Mutating an antibody Fv against a Mesonia dehydratase

The target was 3-hydroxyacyl-[acyl-carrier-protein] dehydratase from Mesonia, possibly a single domain of it, and the binder was an antibody Fv. Residues are numbered sequentially along each chain, not by an antibody scheme. All structures and binding outcomes here were predicted in silico, not measured.

Target: MLLHQFTSLISEQKETNSLTSVLKINANHEIFEGHFPGQPVTPGVVLIQLFKEEAERFYSKSFKIEQTNQAKFLAVVNPQENNEIELQSVFLEKEDQIQLTGKALQKNNVVLKLKLILKPL

Starting design: VH: QVHLVQSGSELKKPGASVKVSCKASGYTLKRRIFKWVRQAPGQGLEWMGWIESDKGKPAYAQGFTGRFVFSLDTSVDTAFLEISSLKTEDTGIYYCATSGVEVDDDDDFEFKFKNVWGRGTLVTVSS VL: QSVLTQPPSASGTPGQSVNISCSGSSSNIRSSFVYWYQQLPGTAPKLLIYRNKYRMSGVPDRFSGSKSDTSASLAISGLRSEDEADYYCATYDSSTGTMLFGGGTKLTVL

In silico complex, binder last:
């Protein structure tokens, strides 16, 4: 909900243990004005939140991020330069938590790699 | 590593029923998605739909919402396709398939897409 | 209504290049991922290309996929006799809520 109206879903493909989505970023979202005035750079915490929301769509459940591991921000996501982002998520279920391994791509370039530990709310 | 083993050929008369099985082995994930595809003799591929083990209802493509029933027995990792009131136009090969993603052993971010098909089950319906 | 249109046949000689087209609509190819399958005679289909352009493991780089607007294309360069097969495009179609296959293209290598 915090990221409501930030992206819209263009396409998705669900597999047994993975979700791949293409999202369109709203370059005019107010989050760009308050965080980086005059330079609409997508904050890393927002990109991480997008992956949590991918898990919530995949499982139809609400999660909290228990831990963020291995987050590597490899390129800046400026939605005025490119407003489409591909999120690739692979899920591993362990006891009461979900491990998400994710990559974000723009035009075949990896812009973020991360691992999340998620727990149901 | 994942293998789909389908049941053998079936010869049936119009009006009968048939149940095709698709057993998964080497599959370590709790969540299963089995997709079904039909191919009539000399014809192309048709998506029939899918069923998911995670309490999802089966999903049927248009044209497959009547006499065709997908089911699962998760205790033996086996998907089933049942066709009732068989017609001669039901003759064809019925495939099951599944997809998943493996993470590479050396690099956790190298995602390997996997797509596995059964060998198909020939169902012949003739009078 | 929702149809993926492929040429029924294509041909080439060894070493040539061939493109197999797949025409769809805004409810399928434009908005969804395209997959390409190869079917050798008497065998199950084999996925070659997933998500428009990515090759499955073990697929030679002479196979490539692309997509533009409501059309997709499978390109095969350096044709070999073992490429003789039926080729199908597939994608999700939002207007019907289901996956679609194209009608298939029989590729002959002369």
């Amino acid at each position: 909900m915090l990221l409501h109206q930030f992206t819209s879903l263009i396409s998705e493909q669900k597999e047994t243990n993975s979700l791949t989505s293409v999202l369109k970023i709203n370059a005019n979202h107010e989050i760009f004005e308050g965080h980086f005035p005059g330079q609409p750079v997508t904050p890393g915490v927002v990109l991480i939140q997008l992956f949590k929301e991918e898990a919530e769509r995949f499982y139809s459940k609400s999660f909290k991020i228990e831990q963020t591991n291995q987050a590597k921000f490899l390129a800046v996501v400026n939605p005025q330069e490119n407003n489409e982002i591909e999120l690739q998520s692979v899920f591993l279920e362990k006891e009461d938590q979900i491990q998400l391994t994710g990559k974000a791509l723009q035009k075949n370039n990896v812009v973020l790699k991360l691992k999340l530990i998620l727990k149901p709310l | 590593q994942v293998h789909l083993v389908q049941s053998g050929s079936e010869l049936k008369k119009p009006g009968a029923s048939v149940k095709v099985s698709c057993k998964a082995s080497g599959y370590t994930l709790k969540r299963r998605i089995f997709k079904w595809v039909r191919q009539a003799p000399g014809q192309g591929l048709e998506w029939m739909g899918w069923i998911e083990s995670d309490k999802g209802k089966p999903a049927y493509a248009q044209g497959f919402t009547g006499r065709f029933v997908f089911s699962l027995d998760t205790s033996v990792d086996t998907a089933f396709l049942e066709i009732s009131s068989l017609k001669t136009e039901d003759t064809g090969i019925y495939y099951c398939a599944t997809s998943g993603v493996e993470v590479d052993d050396d690099d956790d971010f190298e995602f390997k897409f996997k797509n596995v098909w059964g060998r198909g089950t020939l169902v012949t319906v003739s009078s | 209504q929702s149809v993926l249109t492929q040429p029924p046949s294509a041909s080439g000689t060894p070493g040539q290049s061939v493109n197999i087209s797949c025409s769809g609509s805004s409810s399928n190819i434009r908005s969804s991922f395209v997959y390409w399958y190869q079917q050798l005679p008497g065998t199950a289909p084999k996925l070659l290309i997933y998500r428009n352009k990515y090759r499955m493991s073990g697929v030679p780089d002479r196979f490539s996929g692309s997509k533009s607007d409501t059309s997709a294309s499978l390109a095969i360069s350096g044709l070999r006799s073992e490429d003789e097969a039926d080729y199908y495009c597939a994608t999700y179609d939002s207007s019907t809520g289901t996956m679609l296959f194209g009608g298939g293209t029989k590729l002959t290598v002369l």

The starting design sat across the target's strands and an adjoining loop. Heavy-chain CDR-H1, CDR-H2 and part of CDR-H3 surrounded target Lys14 to Asn17, while the rest of CDR-H3 lay over the sheet around target Val90 and Lys103. Light-chain CDR-L1 covered target Glu12, Gln13 and Thr20, and CDR-L2 reached target Asn108. This design was the first baseline, the running best on which each variant was built and against which it was judged.

(1) Heavy-chain p.Lys35Tyr replaced a CDR-H1 lysine that formed a salt bridge with target Glu15. The variant was predicted to bind worse. Tyrosine only grazed target Lys14, so the likely cost was giving up a charge pair for a ring with little to rest against.

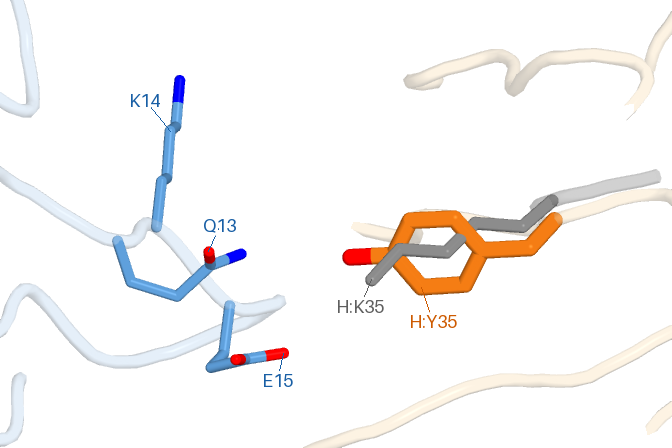
Heavy-chain p.Lys35Tyr near target Lys14 and Glu15, with the old side chain gray, the new one orange and target residues blue. Each close-up shows one of several predicted models, with close polar atoms joined by dashes; the discussion ignores those that don't recur across predictions.

(2) Heavy-chain p.Phe113Ile changed a CDR-H3 ring that lay against target Glu15. Predicted affinity was far lower. The variant could not be placed reliably, leaving no new contacts to interpret. Possibly the flat ring supported the interface in a way that branched isoleucine could not.

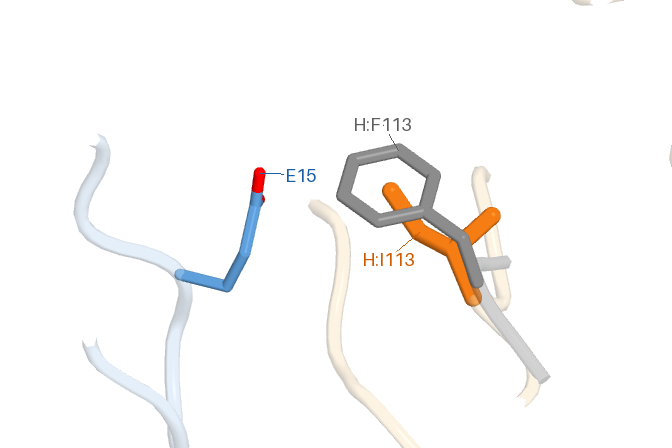
Heavy-chain p.Phe113Ile with target Glu15.

(3) Heavy-chain p.Phe109Leu altered a CDR-H3 residue that rested on target Thr101, Lys103, Lys113 and Leu114, with a backbone hydrogen bond to Lys103. The mutation was predicted to be harmful. Leucine kept only the hydrogen bond, and heavy-chain Asp108 lost its salt bridge to target Lys115. Lysine stems offer nonpolar surface, which the broader ring probably covered better.

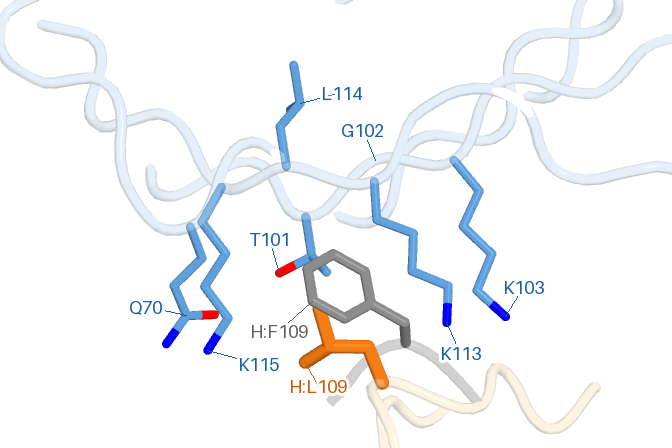
Heavy-chain p.Phe109Leu among target Thr101, Lys103, Lys113 and Leu114.

(4) Heavy-chain p.Gly100Phe added a ring to CDR-H3 where glycine had skimmed target Glu15 and Asn17. This variant outperformed in silico and became the baseline. The ring only brushed target Glu15, Thr16 and Asn17, but heavy-chain Arg31 now met target Thr16 and heavy-chain Phe109 reached target Gln70. The benefit may have been indirect, since replacing glycine restricts a loop's flexibility.

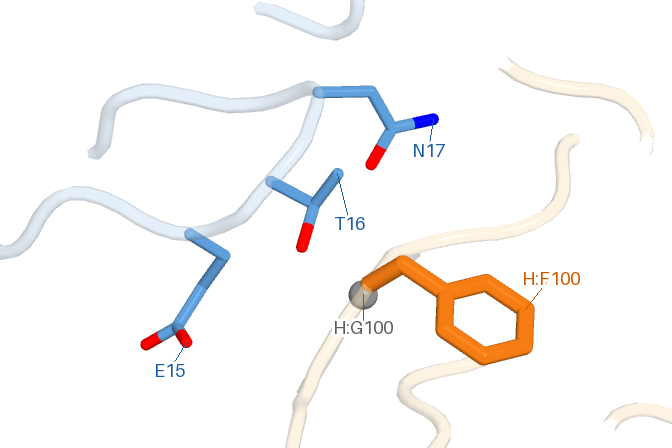
Heavy-chain p.Gly100Phe beside target Glu15, Thr16 and Asn17.

(5) Heavy-chain p.Glu52Arg reversed the charge of a CDR-H2 residue salt-bridged to target Lys14. It was predicted to be deleterious. Arginine found no lasting partner, and heavy-chain Lys55 no longer sat near that target lysine. Turning attraction into repulsion plausibly pushed this loop away.

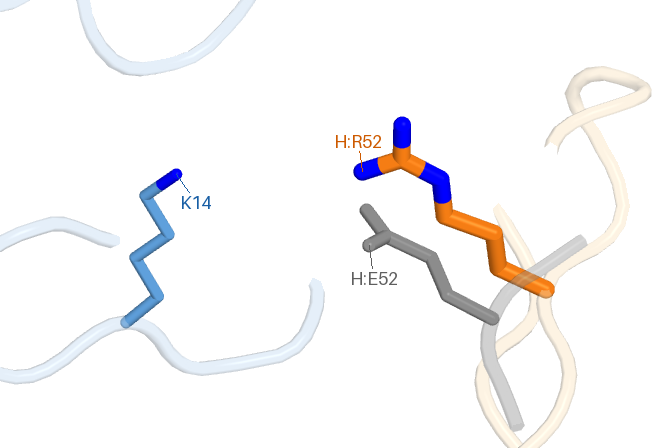
Heavy-chain p.Glu52Arg with target Lys14.

(6) Heavy-chain p.Leu29Ala trimmed a CDR-H1 side chain that leaned on target Thr16 and Asn17. The change was predicted to be harmless, and the baseline stayed. Alanine made no consistent contact, suggesting that leucine's contact with this polar loop had contributed little.

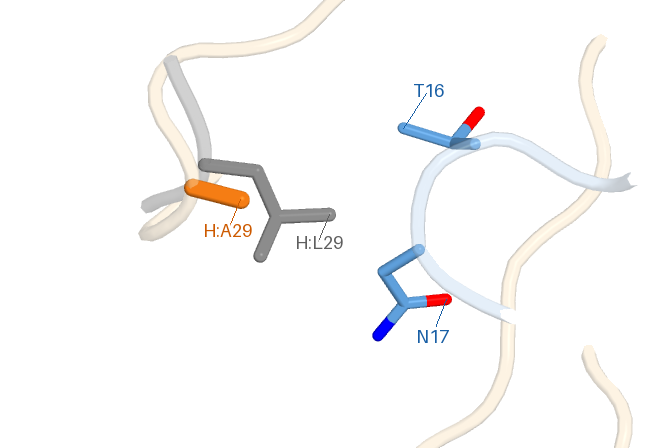
Heavy-chain p.Leu29Ala near target Thr16 and Asn17.

(7) Heavy-chain p.Leu29Phe came with light-chain p.Phe33Met. The leucine had touched target Thr16 and Asn17, and the CDR-L1 phenylalanine had covered target Glu12, Gln13, Thr20 and Val22. Predicted affinity was far higher, and both mutations entered the baseline. Heavy-chain Phe29 touched target Asn17, while light-chain Met33 exchanged target Val22 for Ser21. New hydrogen bonds joined light-chain Ser31 to target Glu12 through their backbones, light-chain Tyr35 to target Glu15, and light-chain Arg51 to target Ser18. The salt bridges from heavy-chain Lys35 and Glu52 disappeared. Flexible methionine may have let the light chain settle closer, although neither mutation was tested alone.

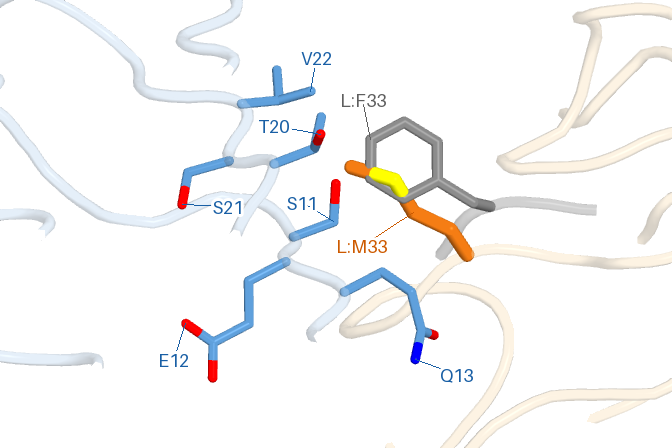
Light-chain p.Phe33Met among target Glu12, Gln13, Thr20, Ser21 and Val22.

(8) Heavy-chain p.Phe111Glu put an acid in CDR-H3 where the ring had spanned target Gln88, Val90, Thr101, Gly102 and Lys103. The variant underperformed in silico. Glutamate retained only target Val90 and formed no salt bridge with target Lys103, against which heavy-chain Phe109 also stopped packing. This patch seemed to need nonpolar bulk more than a complementary charge.

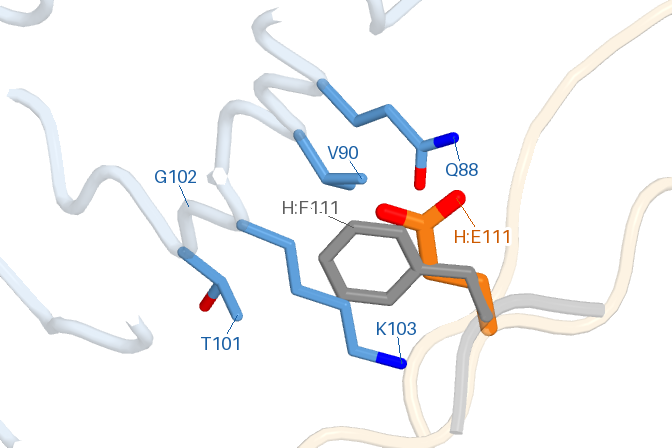
Heavy-chain p.Phe111Glu over target Gln88, Val90, Thr101 and Lys103.

(9) Heavy-chain p.Phe29Leu reverted a residue touching target Asn17, while light-chain p.Ser94Lys changed a CDR-L3 serine with no regular target partner. The pair was predicted to be neutral and was not kept. Leucine still touched target Asn17, the lysine formed a salt bridge with target Glu12, and light-chain Arg51 met target Gln13. Unless the effects cancelled, the new bridge added little, and light-chain Met33 was the likelier source of the gain in variant 7.

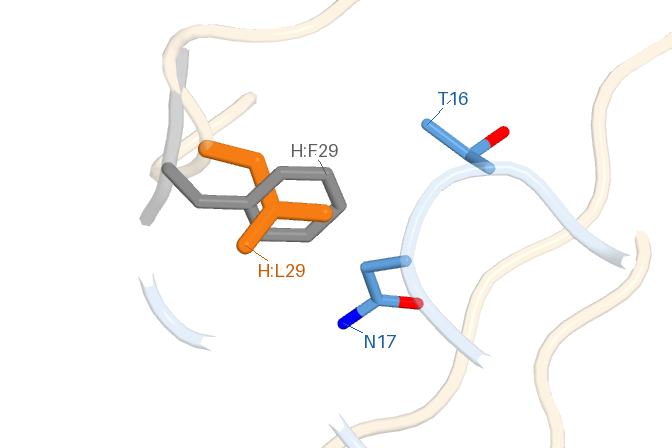
Heavy-chain p.Phe29Leu beside target Thr16 and Asn17.

(10) Heavy-chain p.Phe111Asn was combined with light-chain p.Lys53Ser, replacing the ring over the target's Val90 patch and a CDR-L2 lysine hydrogen-bonded to target Asn108. The variant was predicted to bind far worse. Asparagine scarcely reached target Val90, serine had no stable partner, and the Fv moved on the target. Heavy-chain Lys35 regained its salt bridge, but heavy-chain Val101 and Val103 lost packing against target Ser18 and Val90, respectively. A small polar residue probably suited position 111 poorly, though the light-chain mutation may have shared responsibility.

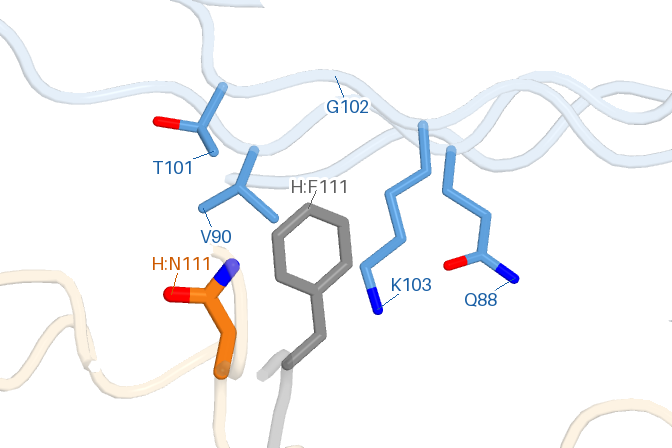
Heavy-chain p.Phe111Asn over target Gln88, Val90, Thr101 and Lys103.

(11) Light-chain p.Tyr54Leu removed a CDR-L2 tyrosine that, in this baseline, hydrogen-bonded to target Glu86. It was predicted to be strongly deleterious. Leucine held no persistent contact, and light-chain Ser31 and Met33 lost their contacts with target Glu12. The heavy-chain Lys35 and Glu52 salt bridges returned without rescuing the variant. Tyrosine's reach and hydroxyl probably helped hold the light chain in position.

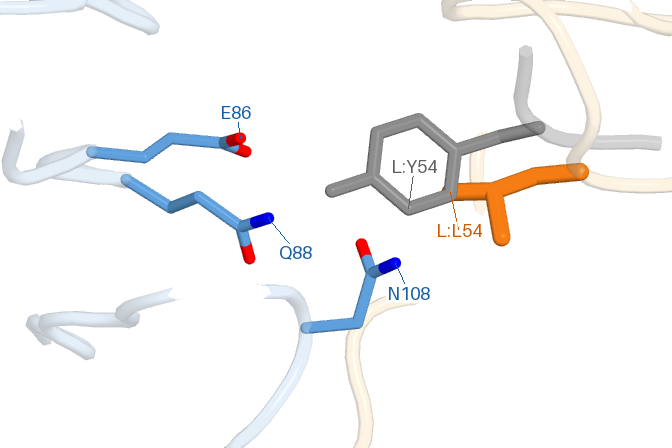
Light-chain p.Tyr54Leu near target Glu86, Gln88 and Asn108.

(12) Light-chain p.Tyr35His shortened a CDR-L1 residue that lay against target Gln13 and hydrogen-bonded to target Glu15. Predicted affinity was lower. Histidine touched and hydrogen-bonded to target Gln13 but missed Glu15, and the backbone bond between light-chain Ser31 and target Glu12 was lost. The smaller ring was probably too short to engage both Gln13 and Glu15.

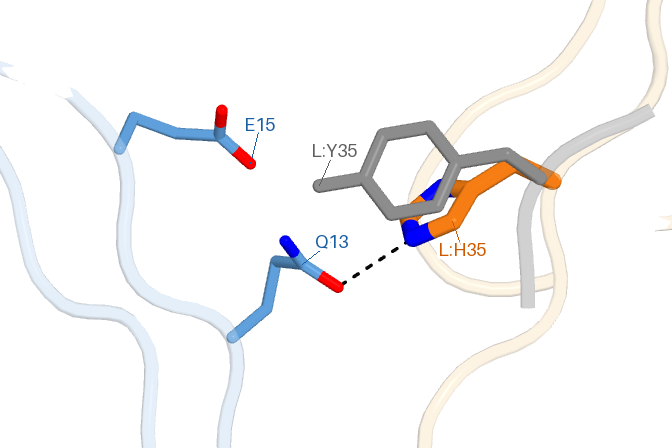
Light-chain p.Tyr35His with target Gln13 and Glu15.

(13) Heavy-chain p.Asp108Lys reversed a CDR-H3 charge that by then only brushed target Lys113. The mutation was predicted to be harmless but was not adopted. Lysine made the same glancing contact, while heavy-chain Asp106 formed a salt bridge with target Lys115. In this acid-rich loop, a neighbour could apparently supply the negative charge.

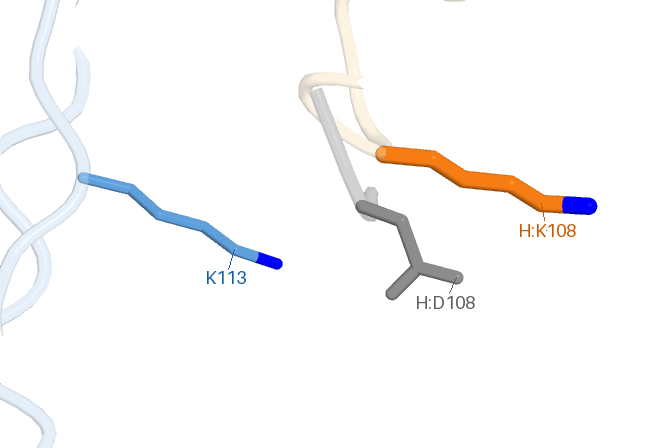
Heavy-chain p.Asp108Lys near target Lys113.

(14) Light-chain p.Arg51Trp replaced a CDR-L2 arginine that hydrogen-bonded to target Ser18 and Thr20 and rested on the latter. The mutation was predicted to be beneficial and joined the baseline. Tryptophan spread over target Gln13, Glu15, Thr20 and Gln88 and hydrogen-bonded to Glu15. Light-chain Tyr35 gained a hydrogen bond to target Gln13, and light-chain Tyr54 settled against target Glu86. The indole likely suited this site because it could cover the stems of polar side chains while still donating a hydrogen bond.

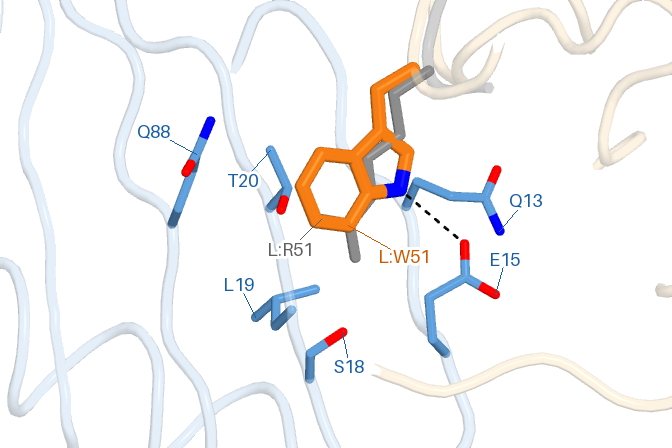
Light-chain p.Arg51Trp among target Gln13, Glu15, Ser18, Thr20 and Gln88.

(15) Heavy-chain p.Phe113Lys accompanied light-chain p.Arg30Leu. The phenylalanine had lain against target Glu15, and the CDR-L1 arginine had skimmed target Ile10 and Ser11. Together they underperformed in silico. Lysine formed a salt bridge with target Glu15, and leucine remained peripheral. However, heavy-chain Ser99 lost its backbone-to-backbone bond with target Thr16, and light-chain Tyr35 lost its bond to target Gln13. As in variant 2, removing the ring may have unsettled its surroundings, but the two mutations were not separated.

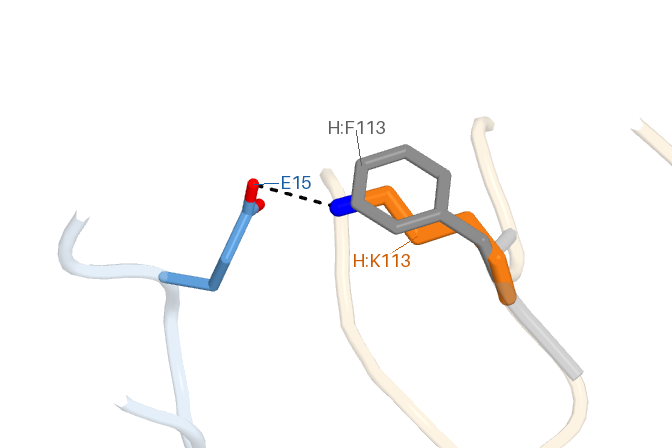
Heavy-chain p.Phe113Lys with target Glu15.

(16) Heavy-chain p.Ile33Leu rearranged the branching of a CDR-H1 side chain touching target Thr16. Predicted affinity was essentially unchanged, so the baseline stood. Leucine made the same contact, suggesting that either aliphatic shape fitted.

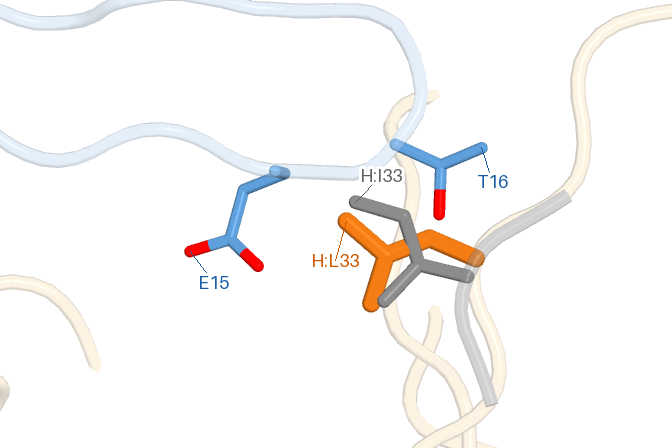
Heavy-chain p.Ile33Leu beside target Glu15 and Thr16.

(17) Heavy-chain p.Phe111Met exchanged the ring covering target Gln88, Val90, Thr101, Gly102 and Lys103 for a flexible thioether. It was predicted to be neutral and was not carried forward. Methionine covered the same residues, although heavy-chain Phe109 lost its backbone hydrogen bond to target Lys103. Alongside the glutamate and asparagine variants, this suggested that size and nonpolar character mattered more than aromaticity.

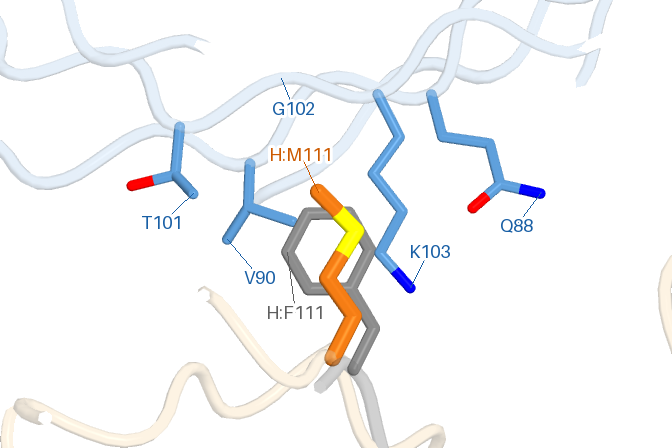
Heavy-chain p.Phe111Met over target Gln88, Val90, Thr101 and Lys103.

The best design overall was variant 14, carrying heavy-chain p.Leu29Phe and p.Gly100Phe with light-chain p.Phe33Met and p.Arg51Trp. It was predicted to bind far better than the starting design, and its interface was modelled with confidence.

Final design: VH: QVHLVQSGSELKKPGASVKVSCKASGYTFKRRIFKWVRQAPGQGLEWMGWIESDKGKPAYAQGFTGRFVFSLDTSVDTAFLEISSLKTEDTGIYYCATSFVEVDDDDDFEFKFKNVWGRGTLVTVSS VL: QSVLTQPPSASGTPGQSVNISCSGSSSNIRSSMVYWYQQLPGTAPKLLIYWNKYRMSGVPDRFSGSKSDTSASLAISGLRSEDEADYYCATYDSSTGTMLFGGGTKLTVL

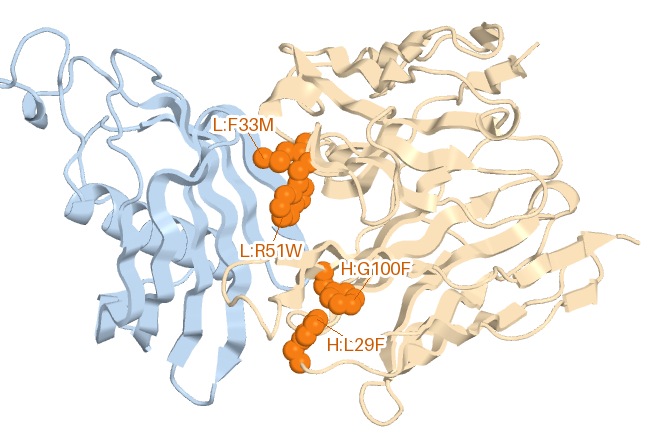
The final complex, with the target pale blue, the binder pale orange and the side chains that differ from the start as orange spheres.

On this target, the predictions favored broad side chains laid across the sheet. Over target Val90, Thr101 and Lys103, they favored phenylalanine at heavy-chain 109 and a large nonpolar residue, phenylalanine or methionine, at heavy-chain 111. Around target Glu15, they favored phenylalanine at heavy-chain 100 and 113, together with hydrogen-bonding aromatics: light-chain Tyr35 and Trp51. Light-chain Tyr54 was preferred opposite target Glu86, and light-chain Met33 probably suited target Glu12 and Gln13. Heavy-chain 29, 33 and 108 tolerated the substitutions tried.

The predictions argued against shrinking the aromatics to leucine, isoleucine or histidine at heavy-chain 109 and 113 or light-chain 35 and 54, against polar residues at heavy-chain 111, and against a positive charge at heavy-chain 52 facing target Lys14. Salt bridges were an unreliable guide. Mutating heavy-chain Lys35 or Glu52 lowered predicted affinity early on, yet the final design lacked both bridges, and variants that added a bridge at the expense of packing or hydrogen bonds were predicted to bind worse.